Student: A phenylalanine on one of the target's helices lies against the binder's only tryptophan. What surrounds that aromatic pair? The target is phosphopantetheine adenylyltransferase from Succinivibrionaceae.

Target sequence: MLAVFPGTFDPFTKGHLDILKRAAKMVENITIAVCESPSKHTLFTLEQRVEMVKQCIHNPKINVIGFSGLLPNLLKELNADFLIRGVRNTIDFEYELSLTAMYRDFLPNLEVVMLPTDHKYSYISSTLVREIYKHGGDIKPYIPDEISSYFK

Starting minibinder, 69 residues: MSELEKFIEQIKKASPKAKKALLNLLENSEPGENIAVIFENPKDGRELWLGSDFDKEQIEIIKEVLRER

This is the structural model for those sequences.
Amino acid sequence: MLAVFPGTFDPFTKGHLDILKRAAKMVENITIAVCESPSKHTLFTLEQRVEMVKQCIHNPKINVIGFSGLLPNLLKELNADFLIRGVRNTIDFEYELSLTAMYRDFLPNLEVVMLPTDHKYSYISSTLVREIYKHGGDIKPYIPDEISSYFK
Amino acid sequence: MSELEKFIEQIKKASPKAKKALLNLLENSEPGENIAVIFENPKDGRELWLGSDFDKEQIEIIKEVLRER
């Protein structure tokens, strides 16, 4: 079975790593899709974000790719069995339910797996990490150790 | 009906892929590890929830049900 875990990952966080580790217990093959964000100023380029995620991955059955375009098209191209979504709170959950209805219009047999963030990581977001970094704060508690050198 | 019996009824309606993924999660997790997961069921749009509220004996019953097909 193949699952796709999409996100901007700007940067990849300990929260994302927690979700990925739990997803890896469910399915053997995972593709992490690092999404291009052409209308946003990202802290890192697409290529940097892909490499940063690869540095955190030690399982050869997890693939990391850069992606631009509509997520349903990628899911169809990969013949994905599952879409993985992390949810931190009830607002995230209700948002993901509404998106699932739209995805089903394109992919009627797609199954969505929502993984609640572990309580100890529920406050971590890439947005929070970027804000702390911009103000000279220490971001090491929130990101995997493998990518700390990208932050100066 | 108990929480376990309600959950078993939901499992029986889940897709083969969802059942296999849930069984894998339970088999690959140690006691006390986070097993929180939500499956959105494409057939009827219902969520299939697994929380951490089940004890060890109940988890083994769930695994046996998942192995039946």

Tutor: That pair is target F93 and binder W49. Nearby, the binder's first strand pairs with a target strand, with backbone hydrogen bonds from I38 to target M114 and from E40 to target V112. The binder's second helix covers target K25, M26 and F82, and the following loop reaches target R22 and D118. All structures and outcomes here are computed predictions, untested by experiment.

Student: What happens in the first trial, with binder mutations A18N, N28E, V37Y and F39R?

Tutor: A large loss is predicted. In the parent, the best design so far, V37 and F39 rest on a nonpolar patch of target M26, F82, V113 and L115, while N28 hydrogen-bonds to the target's K25 backbone. The variant has no reliable placement. Putting arginine on that patch may be costly, but the four mutations cannot be separated.

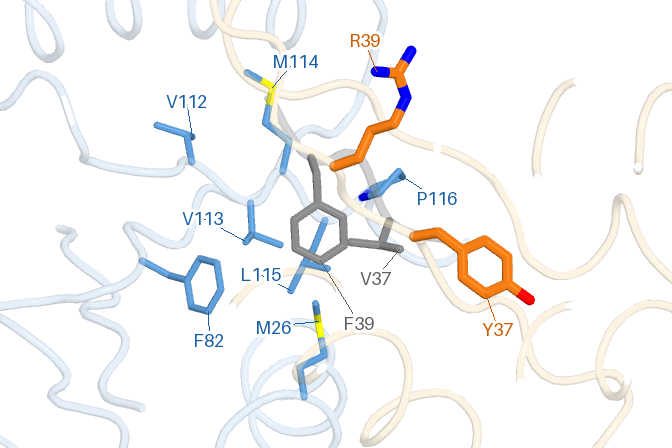
V37Y and F39R laid onto the parent's pose, with old side chains gray, new ones orange and target residues, including M26, F82 and V113, blue. These views use one predicted model apiece and draw its polar contacts as dashes; the text goes by what most predictions agree on, which may be fewer bonds.

Student: How about A18Y, N28S, S29N and A36Q?

Tutor: This ranks far lower, and its position on the target is uncertain. Parent A18 only grazes target F82 and E111, while A36 sits against target P116 and bonds through its backbone to R22. Enlarging the alanines might crowd the interface, or shortening N28 might cost its hydrogen bond.

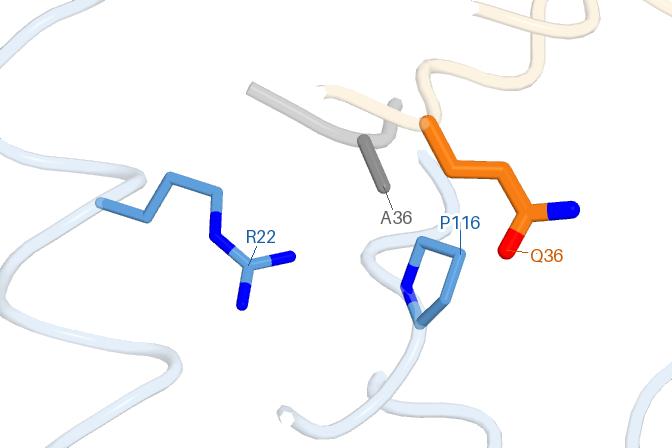
A36Q superimposed on the parent's pose, beside target R22 and P116.

Student: What does N34P do alone?

Tutor: It is expected to reduce affinity. In the binder's loop, N34 leans on target R22 and hydrogen-bonds to D118. Proline only brushes both, and its inability to donate a hydrogen bond is a plausible cause.

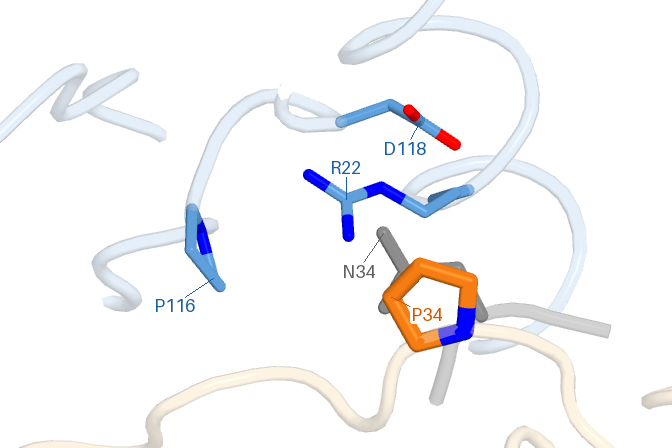
N34P with target R22, P116 and D118.

Student: And K20D, N24Y, V37L and E40K together?

Tutor: They are predicted to be very harmful, and no dependable pose emerges. In the parent, K20 touches target M1, N24 bonds to the M26 backbone, V37 contacts M26 and L115, and E40 forms a salt bridge with R104. Lysine at 40 could repel that arginine, though this trial does not isolate it.

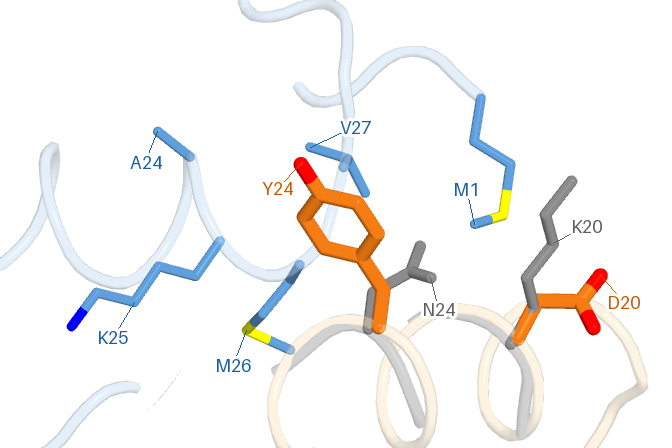
N24Y and K20D overlaid on the parent's pose, near target M1, K25 and M26.

Student: What comes of N34W?

Tutor: A large predicted loss. Tryptophan loses the bond to target D118 and scarcely reaches R22. The bond from the binder's A36 backbone to R22 also disappears, as does E40's salt bridge, suggesting that the bulky ring disturbs more than its own position.

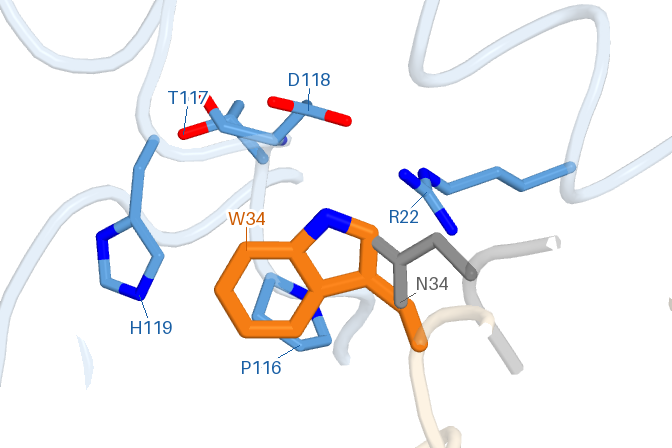
N34W near target R22, P116 and D118.

Student: How does A21M fare in the second helix?

Tutor: It ranks lower. Alanine fits against target M26 and F82; methionine keeps both and adds M1 and V113. Those extra contacts do not explain the decline, although the space may simply suit a small residue.

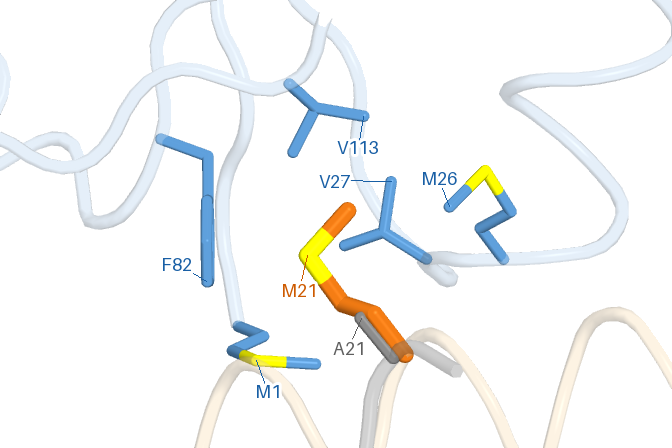
A21M among target M1, M26, F82 and V113.

Student: What about N34I?

Tutor: It is expected to reduce affinity sharply. Isoleucine cannot replace the side-chain bond to target D118, and binder A36 again loses its bond to R22. New contacts from binder I35 to target P116 and from L48 to F93 apparently do not compensate. Proline spares the A36 bond, which may explain its milder penalty.

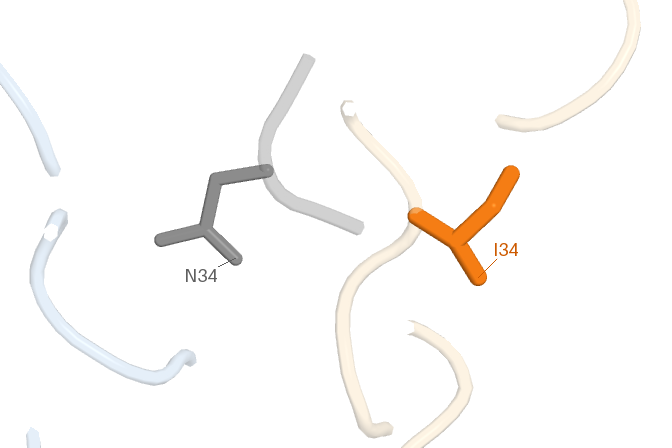
N34I, with the parent binder laid onto the variant's pose.

Student: What if E33R reverses the charge next door?

Tutor: That ranks far lower. The salt bridge from E33 to target K25 gives way to a faint contact with D118, while binder N34 loses its packing against R22 and A36 its bond there. A positive charge near target K25 and R22 may push the loop away.

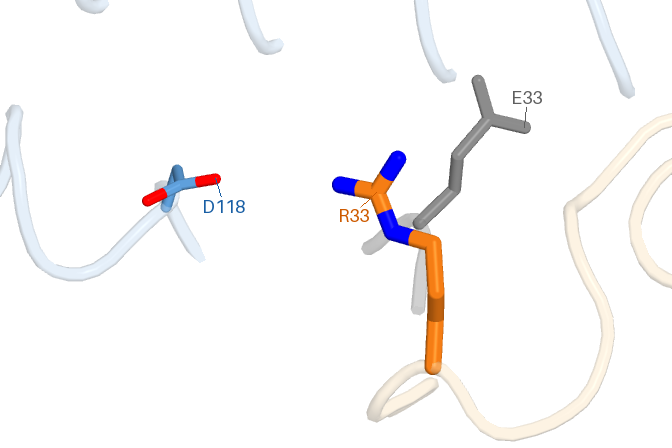
E33R with target D118.

Student: What is the result of K17H, A21M, N34R and A36W?

Tutor: The predicted loss is large. H17 lacks lysine's salt bridge to target D81, R34 lacks the bond to D118, and W36 stays on P116 without the backbone bond to R22. M21 again reaches target M1 and V113. Several polar links vanish together, so no single mutation takes the blame.

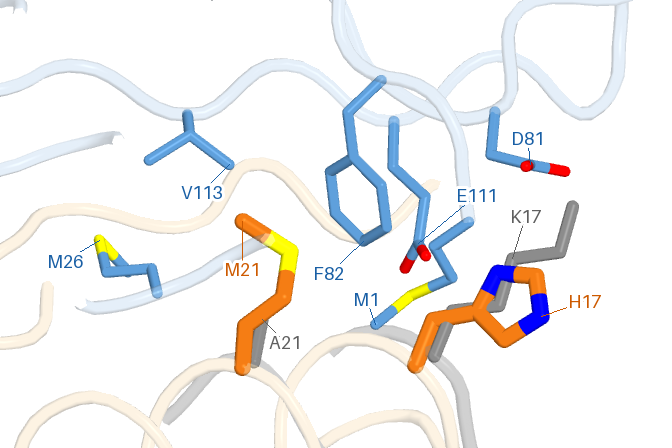
K17H and A21M near target M1, M26, D81 and F82.

Student: How does E40V do in the first strand?

Tutor: It is expected to enhance affinity, and the variant becomes the parent. Valine gives up the salt bridge to target R104 but keeps the backbone bond to V112 and the packing against L97 and T100. Binder P42 also gains contact with target Y103. Valine favors strands and probably suits the neighboring leucine better than a carboxylate does.

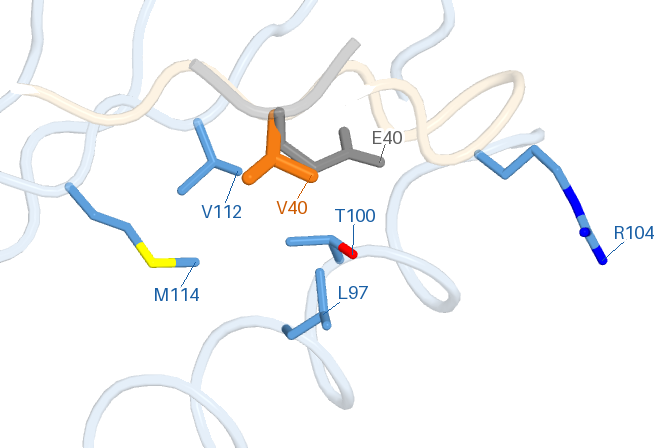
E40V with target L97, T100, R104 and V112.

Student: On that parent, what about A21Q, S29I, N34F and F39M?

Tutor: The set ranks far lower and cannot be placed with confidence. It changes A21 and F39, both against target F82, and removes the N34 amide that bonds to target D118. Earlier results make N34F a suspect, but only by inference.

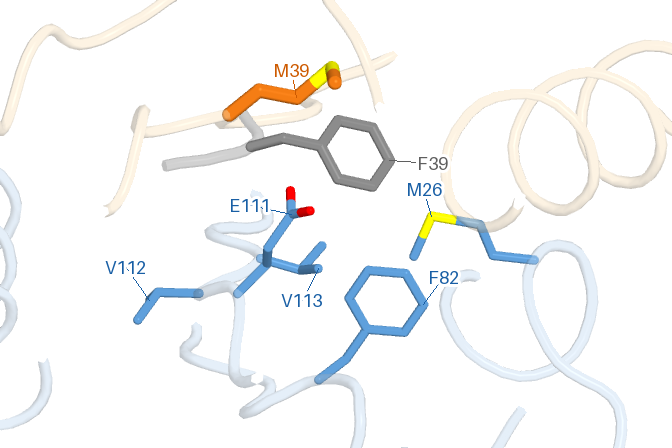
F39M laid onto the parent's pose, near target M26, F82 and V113.

Student: And P42A, just past the first strand?

Tutor: A predicted gain, so it is carried forward with E40V. Proline contacts target T100, Y103 and L110. Alanine keeps Y103 and L110 and adds a backbone hydrogen bond to L110, while binder K43 now meets target P108. Unlike proline, alanine has a backbone NH to donate, which likely lets the strand pairing extend.

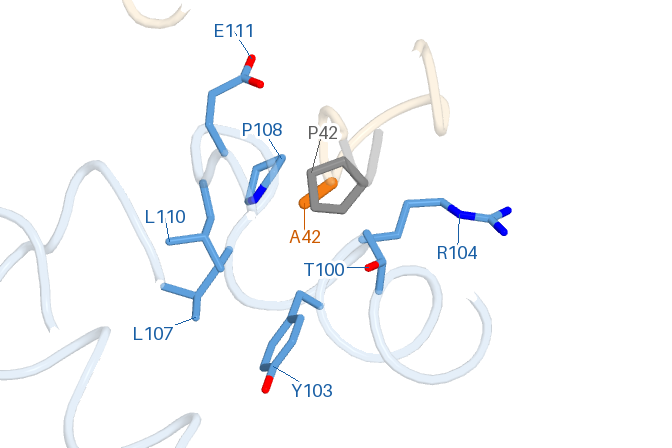
P42A beside target Y103, P108 and L110.

Student: What do F7V, I35Q, F39I and E47Q do?

Tutor: Together they are predicted to be helpful, and all four join the parent. Where F39 touches target M26, F82 and V113, I39 touches E111 and V113, and binder A21 regains contact with M26. Positions 7 and 35 make no lasting target contact before or after, and 47 still only skims F93 and L97. Isoleucine's preference for strands may contribute, but the credit belongs to the set.

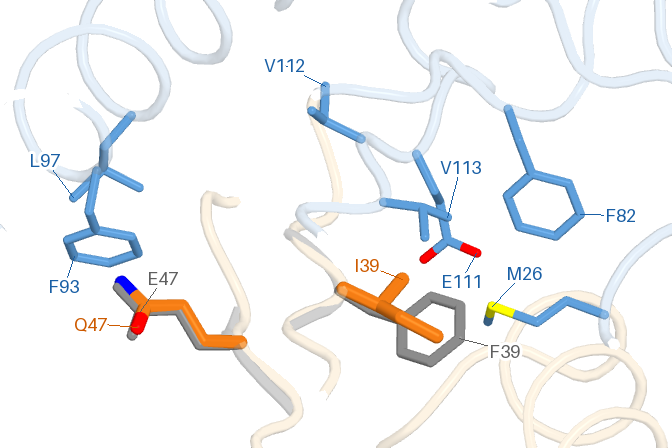
F39I and E47Q with target F82, F93, L97, E111 and V113.

Student: How does S29T compare?

Tutor: It ranks about level, so the parent stays. Both small hydroxyl side chains only graze target K25 from the loop, and the extra methyl group finds no new partner.

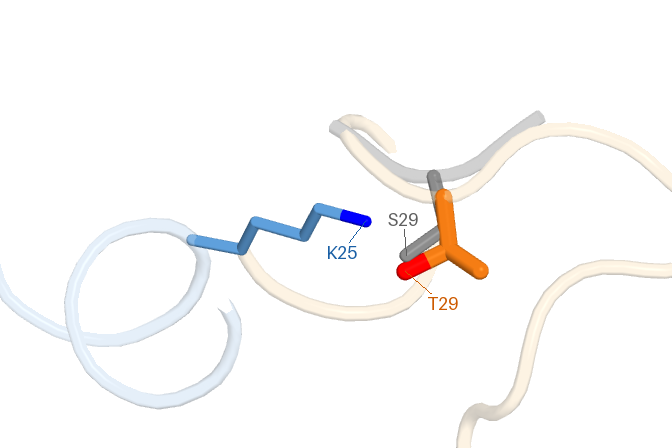
S29T near target K25.

Student: And E33S?

Tutor: It is predicted to be harmless, though it is not kept. Serine loses the salt bridge to target K25, and binder N34 stops packing against R22. The bridge therefore seems dispensable in this parent, which suggests that the E33R penalty comes more from adding arginine than from removing glutamate.

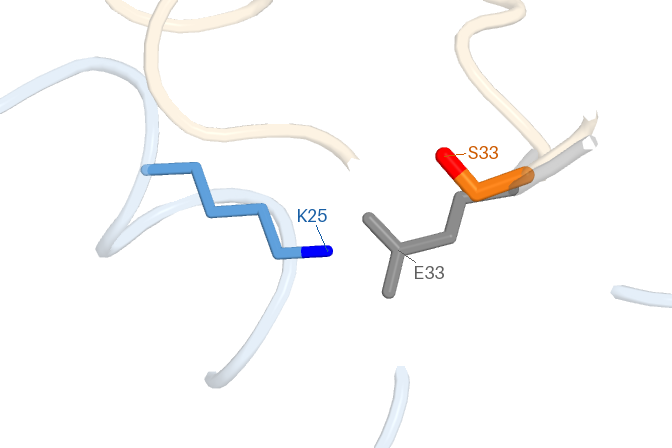
E33S near target K25.

Student: What happens with E33R, N34Q, N41I and Q47M?

Tutor: Affinity is expected to fall. R33 and Q34 lose steady contact with the target, although binder Q35 takes over at R22 and D118. I41 still touches target E111 but lacks asparagine's hydrogen bond, and M47 settles against F93 as binder W49 leaves it. Q35 may cushion the loss, but the effects are entangled.

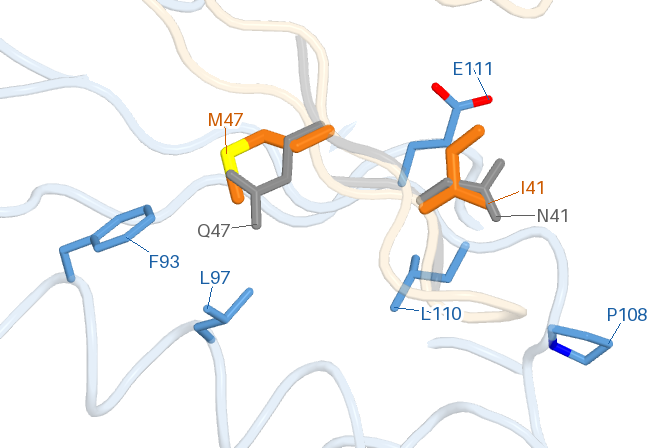
N41I and Q47M with target F93, L97 and E111.

Student: What does A36D change?

Tutor: Predicted affinity is essentially unchanged, and alanine stays. Aspartate preserves the backbone bond to target R22 and the contact with P116, though binder N34 no longer packs against R22. A bond made by the backbone can plausibly survive this change of side chain.

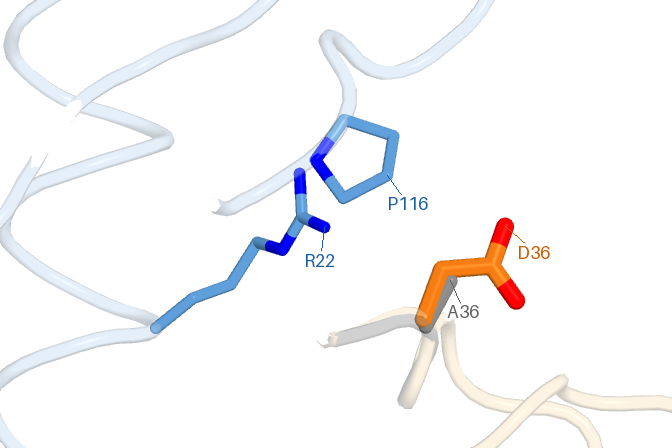
A36D beside target R22 and P116.

Student: Which design comes out best overall?

Tutor: The one carrying F7V, I35Q, F39I, E40V, P42A and E47Q. It ranks far higher than the start, and its interface is predicted with confidence.

Final sequence: MSELEKVIEQIKKASPKAKKALLNLLENSEPGENQAVIIVNAKDGRQLWLGSDFDKEQIEIIKEVLRER

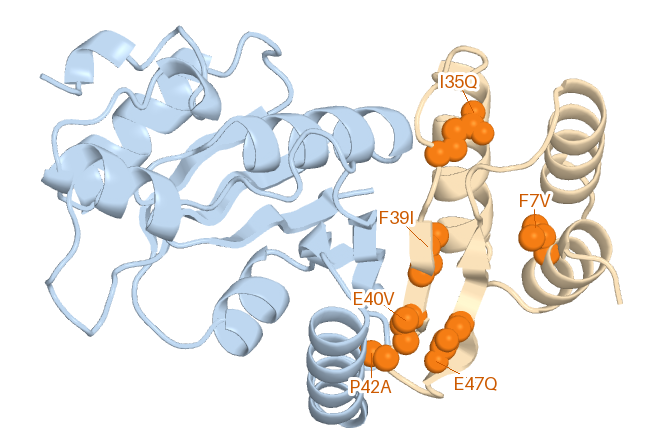
The final complex, with the target pale blue, the binder pale orange and side chains that differ from the start as orange spheres.

Student: So what does this target want from a binder?

Tutor: The predictions favor a strand whose backbone pairs with target M114 and V112 and continues to L110. Branched nonpolar residues fill binder positions 37 to 40, with valine preferred to glutamate at 40, and position 42 does better with alanine and its free NH. In the best design, N41 also bonds to target E111, while I38 and W49 cover F93, though none of these is changed alone.

In the binder's helix, the predictions prefer alanine to methionine at 21, against target M26 and F82, and the best design retains K17 opposite D81. In the loop, they favor asparagine at 34 for target D118 and a backbone at 36 that reaches R22. Threonine at 29, serine at 33 and aspartate at 36 are tolerated. They disfavor arginine at 33, and proline or bulky nonpolar side chains at 34.